# Exploring a minibinder interface with phosphoribosylglycinamide formyltransferase

The target is phosphoribosylglycinamide formyltransferase from a Tissierellia bacterium.

Target sequence: MPSLGRIAIFASGSGSTFAYLADEGREWFEVVALFCNRPNAGVIEKAAARHVPVVLIEQDGAWKKTLEDLDPDLVCLAGYLKPFPEDLVDRFRGKVLNVHPALLPKFGGKGFYGHYVHEAVIASGEKLSGASVHLVDEGIDTGMILAQSSVDVREGMDAEALAQAVQAVEKPLYLETIRKVLEEQRESTN

Starting binder: MKIIKKKRLTLKVKGNDVIVDVFLLENGFVGFSNMPESGASVTIEDFSDEQLEEIKKVKEELKK

Here is the predicted structure of the unmutated complex.
Amino acid sequence: MPSLGRIAIFASGSGSTFAYLADEGREWFEVVALFCNRPNAGVIEKAAARHVPVVLIEQDGAWKKTLEDLDPDLVCLAGYLKPFPEDLVDRFRGKVLNVHPALLPKFGGKGFYGHYVHEAVIASGEKLSGASVHLVDEGIDTGMILAQSSVDVREGMDAEALAQAVQAVEKPLYLETIRKVLEEQRESTN
Amino acid sequence: MKIIKKKRLTLKVKGNDVIVDVFLLENGFVGFSNMPESGASVTIEDFSDEQLEEIKKVKEELKK
Repeated sequence: MPSLGRIAIFASGSGSTFAYLADEGREWFEVVALFCNRPNAGVIEKAAARHVPVVLIEQDGAWKKTLEDLDPDLVCLAGYLKPFPEDLVDRFRGKVLNVHPALLPKFGGKGFYGHYVHEAVIASGEKLSGASVHLVDEGIDTGMILAQSSVDVREGMDAEALAQAVQAVEKPLYLETIRKVLEEQRESTN
Repeated sequence: MKIIKKKRLTLKVKGNDVIVDVFLLENGFVGFSNMPESGASVTIEDFSDEQLEEIKKVKEELKK
């Protein structure tokens, strides 16, 4: 019987993706900690309700050693609004994932987060939008793309409606991608 | 909002096997996902016009 994968999740906001992963991923992984940079973020209450330890990300940097000591199989960024530190990218290379609410490489990089992405897609006249799961490297939204999910952008659609459609597909996409990468890790170590 | 219908295809994109799920959401939105084989990176821009047309036909089937 294979052991569960161990993931750490980083988040800055309400934590709907954290909650989805923690609830729907139980067959394949456990969430060993939530790392959060905002002490009043809604995700902290969601982690507490699920008995997931919370590690606050503070300027003293103690959280970095905590992450290294946990030694998770994957680090999953989910609505995390700060750059992931380059030294940790190096230490966890190939093990840091992010989900971005656009069809990368379009609408990625500085300034493209949350509702700003969907507003930009609508303003651009694009006919497709969606989400991308990628490895994290030194850049912002530039790592290897592992999977994508698209939705059609309807004529006259506003950014709020687009956000809802993208959210509906991005969470299952992230779950499936995490499950697949954990399976690949298990196969490589045999 | 939830995916209410789904049909799975396997396509060869840039020499890689890619699982493609074409889906319909509750409010009538359609889309598809692509999950390439291990070690591959395939984006929607890598699909041929013929493959996108195949996906479009499945989108129309799901809307019925």

All structures and binding changes here are computed predictions, and none has been confirmed by measurement.

## The binder's N-terminus

Step 1. Are the binder replacements M1S and A40S expected to hurt binding?

Prediction: Yes, they hurt it. M1 rests against the target's helix residues Q164 and A168, whereas the short serine only grazes A168. Position 40 brushes target M144 and I145 either way. Lost packing at the N-terminus is a plausible cause, though the replacements are not tested separately. The starting design remains the parent, the best design so far.

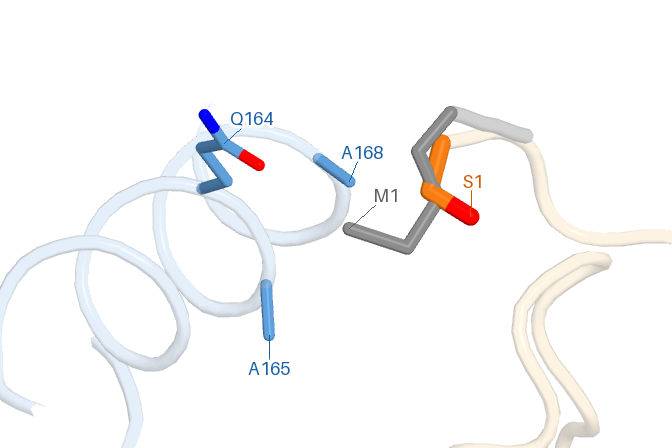
M1S beside target Q164, A165 and A168, with the old side chain in gray, the new one in orange and target residues in blue. Dashes in these pictures mark polar contacts in a single prediction; the text counts only contacts that most of the models share.

Step 2. Should the M1F, K59Q variant keep, gain or lose binding in the model?

Prediction: Likely to keep it. Phenylalanine still leans on target Q164 but lets go of A168, and neutral Q59 gives up the lysine's salt bridge to target D152. That bridge may be dispensable, unless the two replacements offset each other. The parent stays.

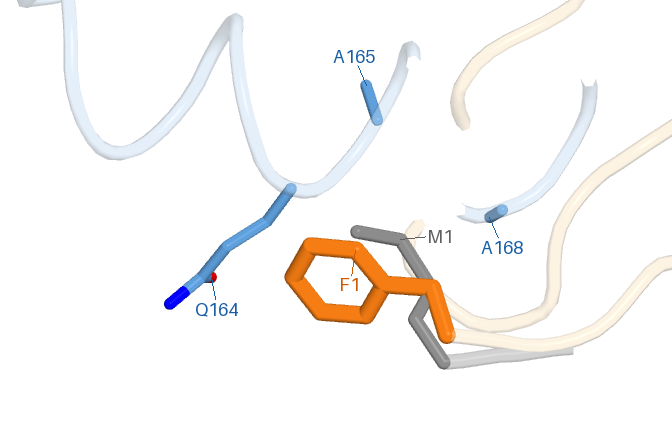
M1F with target Q164, A165 and A168.

## The third strand and the loop that follows

Step 3. With F29W, M35N and E45W, is the binder predicted to become less sticky?

Prediction: Yes, far less sticky. In the parent, F29 lies against target R154, M157 and A165, M35 spans target A147, E176, T177 and K180, and E45 skims target P105 and K106. The variant cannot be placed reliably, so its contacts are unknown. Tryptophan's bulk or the loss of methionine's reach could be responsible. All three are dropped.

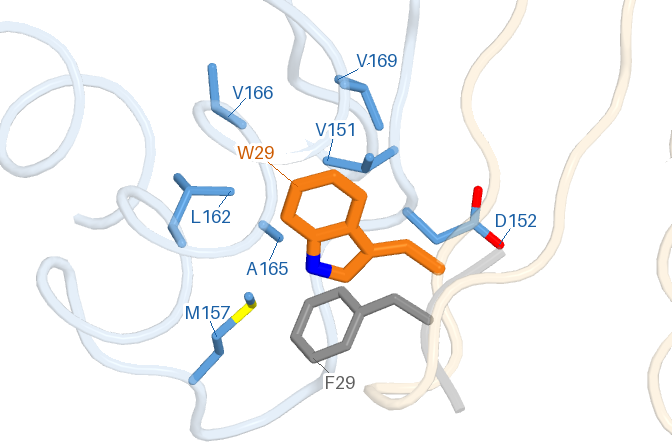
F29W laid onto the parent's pose, among target residues including M157, A165 and V169.

Step 4. Do F29R, P36E and K59I hurt predicted binding?

Prediction: Yes, severely. Again, no trustworthy pose emerges. The replacements put a positive charge near target R154, remove a rigid proline that sits against target L146, and rule out the salt bridge to target D152. Charge repulsion is one possible explanation, but no single culprit can be identified. The parent stays.

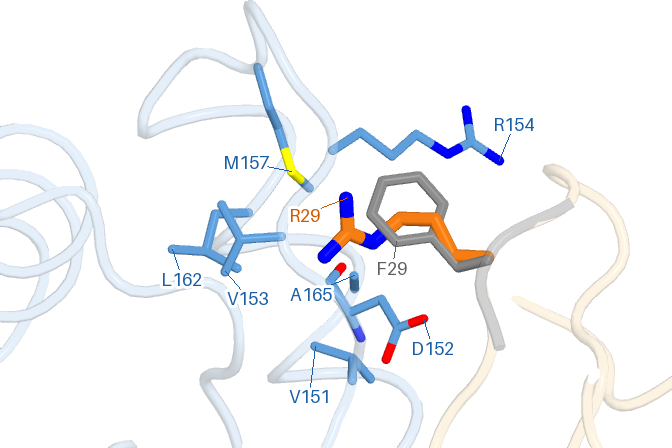
F29R laid onto the parent's pose, near target D152, R154, M157 and A165.

Step 5. Is the F29L, S41N variant expected to keep, gain or lose binding?

Prediction: Likely to gain binding. Leucine holds on to target R154 and M157 while releasing A165. N41 only brushes target M144 and I145, losing the serine's packing on the former and hydrogen bond to the latter's backbone. Elsewhere, binder E45 settles against target P105, and binder M35 leaves target T177. A compact hydrophobe may suit position 29, but these contacts do not clearly explain the gain. This variant becomes the parent.

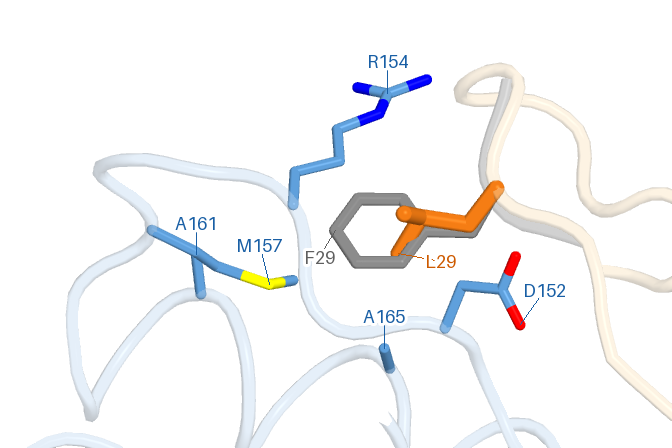
F29L with target residues including R154, M157 and A165.

Step 6. Does I44V make the modelled binder less sticky?

Prediction: No, it becomes stickier. Valine, a carbon smaller than isoleucine, gives up contact with target L103 but keeps both the packing and the backbone hydrogen bond to target Q148. Binder M35 regains target T177, and binder F32 trades a hydrogen bond to target S150 for packing. The smaller side chain may let the neighboring strand seat more comfortably. I44V is carried forward.

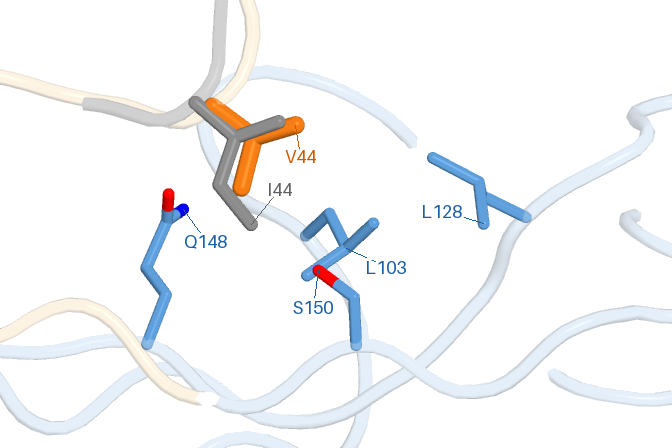
I44V with target L103, L128, Q148 and S150.

Step 7. Are R8L and A40T expected to hurt binding?

Prediction: Yes, they weaken it. R8, on the binder's first strand, forms a salt bridge with target E176 that leucine cannot make. T40 loses the alanine's faint touch on target I145. Hydrogen bonds appear elsewhere, so the lost charge pair is a reasonable suspect, although position 40 may contribute. Neither replacement is kept.

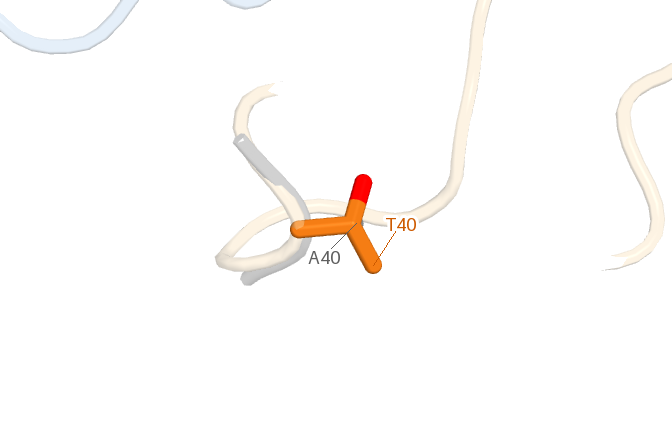
A40T, with no target residue close enough to be drawn.

Step 8. Will predicted binding hold, rise or fall with N34Q, E37V and L52M?

Prediction: Likely to rise. Q34 preserves the asparagine's backbone pairing and packing with target Q148, and its longer side chain adds a hydrogen bond to that residue. V37 grazes target E184 as well as K180, while M52, on the binder's helix, just reaches target L128. Binder E45 gains a salt bridge to target K106 and binder N41 bonds to the backbone of target I145, though binder G28 loses its bond to target R154. The glutamine's extra reach is an appealing explanation, but credit belongs to the trio, which enters the parent together.

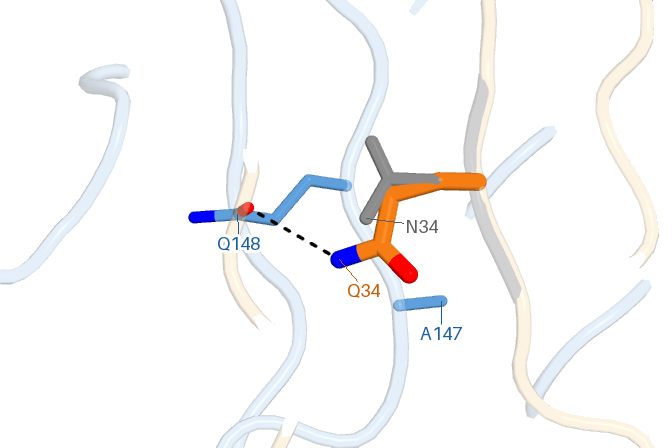
N34Q with target A147 and Q148.

## The paired strands and their flanks

Step 9. With F32L, is the binder predicted to become less sticky?

Prediction: Yes, much less sticky. F32, in the binder's third strand, pairs backbone to backbone with target S150, makes a further backbone hydrogen bond to it, and packs against it. Leucine retains only the pairing. Since this replacement comes alone, it suggests that the broad, flat ring helps seat the strand. The parent keeps F32.

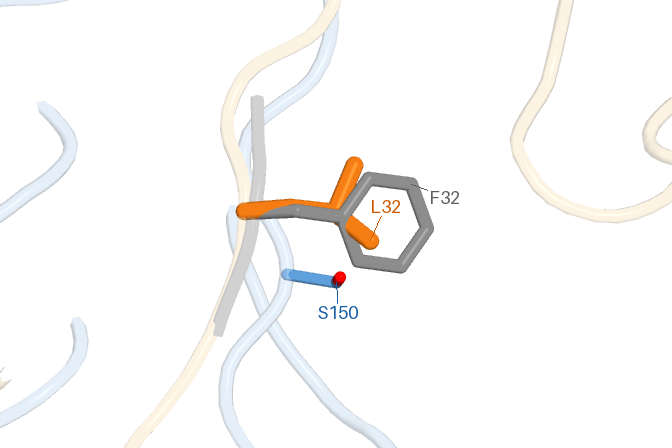
F32L with target S150.

Step 10. Do L25H, N27Q and V30N hurt binding in the model?

Prediction: Yes, badly. On the second strand, H25 barely reaches target V169, which leucine covered. In the adjoining loop, Q27 loses the backbone hydrogen bond to target R154, while N30 still pairs with target D152. Binder M1 slips off target Q164 and A165, and binder F23 off target V151. Polar replacements probably disturb this hydrophobic patch, though their individual shares are unknown. All are discarded.

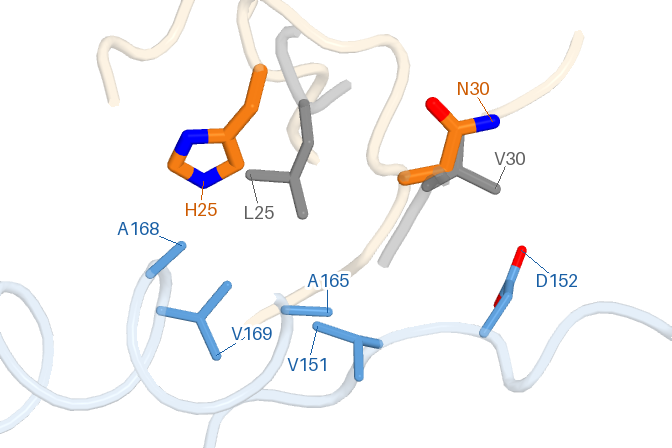
V30N and L25H with target V151, D152, A165, A168 and V169.

Step 11. Is the T43R variant expected to keep, gain or lose binding?

Prediction: Likely to keep it. In the binder's loop, T43 lightly touches target L104, P105, I145 and Q148. The longer arginine packs against P105 and I145, but binder E45 loses its salt bridge to target K106. The gain and loss may cancel, and the parent is unchanged.

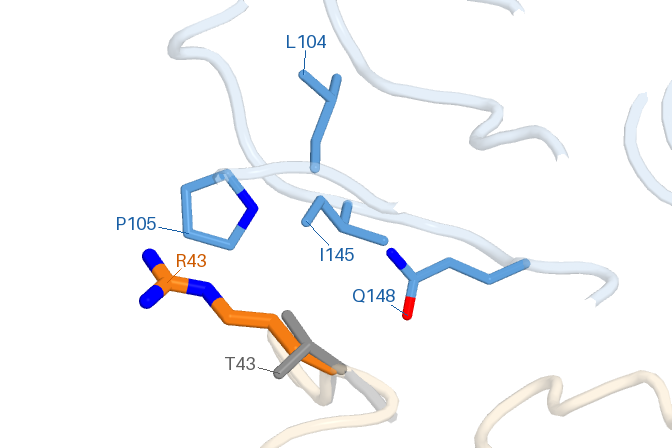
T43R with target L104, P105, I145 and Q148.

Step 12. Does F32Y leave the modelled binder less sticky?

Prediction: Yes, less sticky. Tyrosine retains the phenylalanine's hydrogen bonds and packing with target S150, so the contacts do not explain the decline. Its hydroxyl may be awkward to accommodate. The setback is milder than with leucine, consistent with a preference for an aromatic ring, ideally an unsubstituted one. F32 stays.

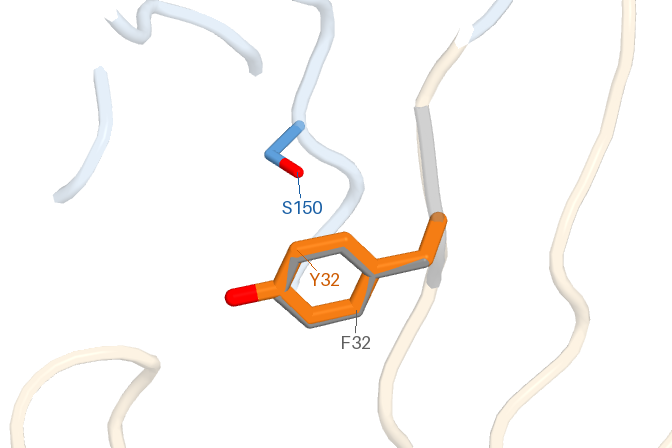
F32Y with target S150.

Step 13. Are L29H and V42L predicted to hurt binding?

Prediction: Yes, binding suffers. Histidine contacts target R154 and M157 just as leucine does, and position 42 still only skims target I145 and Q148. A backbone hydrogen bond to R154 shifts from binder N27 to G28. These similar contacts offer little explanation, though a polar ring may suit M157 less well than leucine. The parent stays.

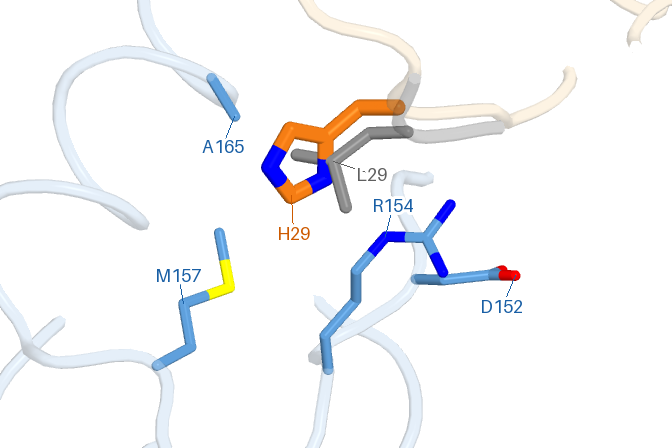
L29H with target D152, R154, M157 and A165.

Step 14. Should T43H, V44D and K59Y keep, raise or lower predicted binding?

Prediction: Likely to lower it sharply. H43 packs on target I145, which threonine only brushed. D44 keeps its backbone bond to target Q148 and adds a hydrogen bond to target S150, but loses the valine's packing. Y59 abandons the salt bridge to target D152, and binder Q34 loses its side-chain bond to Q148. Because step 2 tolerates losing that bridge, a charge in valine's hydrophobic spot is the more tempting suspect, though an unproven one. None is kept.

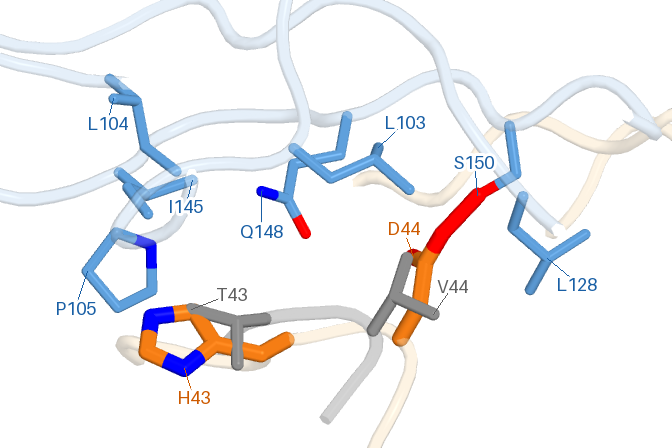
V44D and T43H with target residues including L103, P105, I145, Q148 and S150.

Step 15. With M35Q and P36D, is the binder expected to become less sticky?

Prediction: Yes, less sticky. Q35 still lies against target A147, E176 and K180, but swaps methionine's packing on T177 for a hydrogen bond. D36 pairs with the backbone of target L146 and loses proline's backbone bond to target K180. Binder F32 and V44 also lose their packing. The new polar contacts apparently fail to make up for the lost hydrophobic surface or rigidity, and the parent stays.

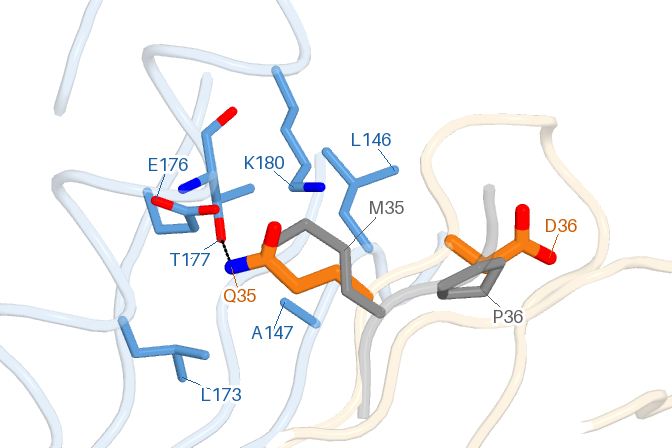
M35Q and P36D with target L146, A147, L173, E176, T177 and K180.

## What the target wants from a binder

The best design comes from step 8 and carries F29L, N34Q, E37V, S41N, I44V and L52M. It is predicted to bind far better than the start, with a confidently modelled interface.

Final binder: MKIIKKKRLTLKVKGNDVIVDVFLLENGLVGFSQMPVSGANVTVEDFSDEQMEEIKKVKEELKK

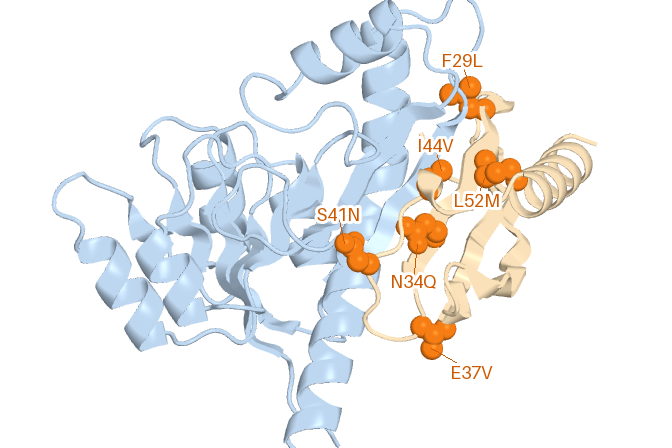
The final complex, with the target pale blue, the binder pale orange and side chains that differ from the start shown as orange spheres.

The predictions favor a binder strand whose residues 30, 32 and 34 pair with target D152, S150 and Q148. Single replacements give the firmest lessons: phenylalanine beats tyrosine and especially leucine at binder position 32, and valine beats isoleucine at 44.

Evidence from combined replacements favors hydrophobic side chains on both flanks: binder M1, L25 and L29 against target A168, V169 and M157 respectively, and binder M35, followed by P36, against the region around target A147 and T177. It also supports glutamine at 34 for reaching target Q148, and possibly arginine at 8 for target E176. Binder position 43 tolerates arginine, and the K59 salt bridge looks negotiable.

The models argue against shrinking M1, putting tryptophan or arginine at 29, or making binder positions 25, 29, 30, 35 and 44 polar, although each of these is seen only alongside other replacements. New hydrogen bonds look most promising where the surrounding packing survives.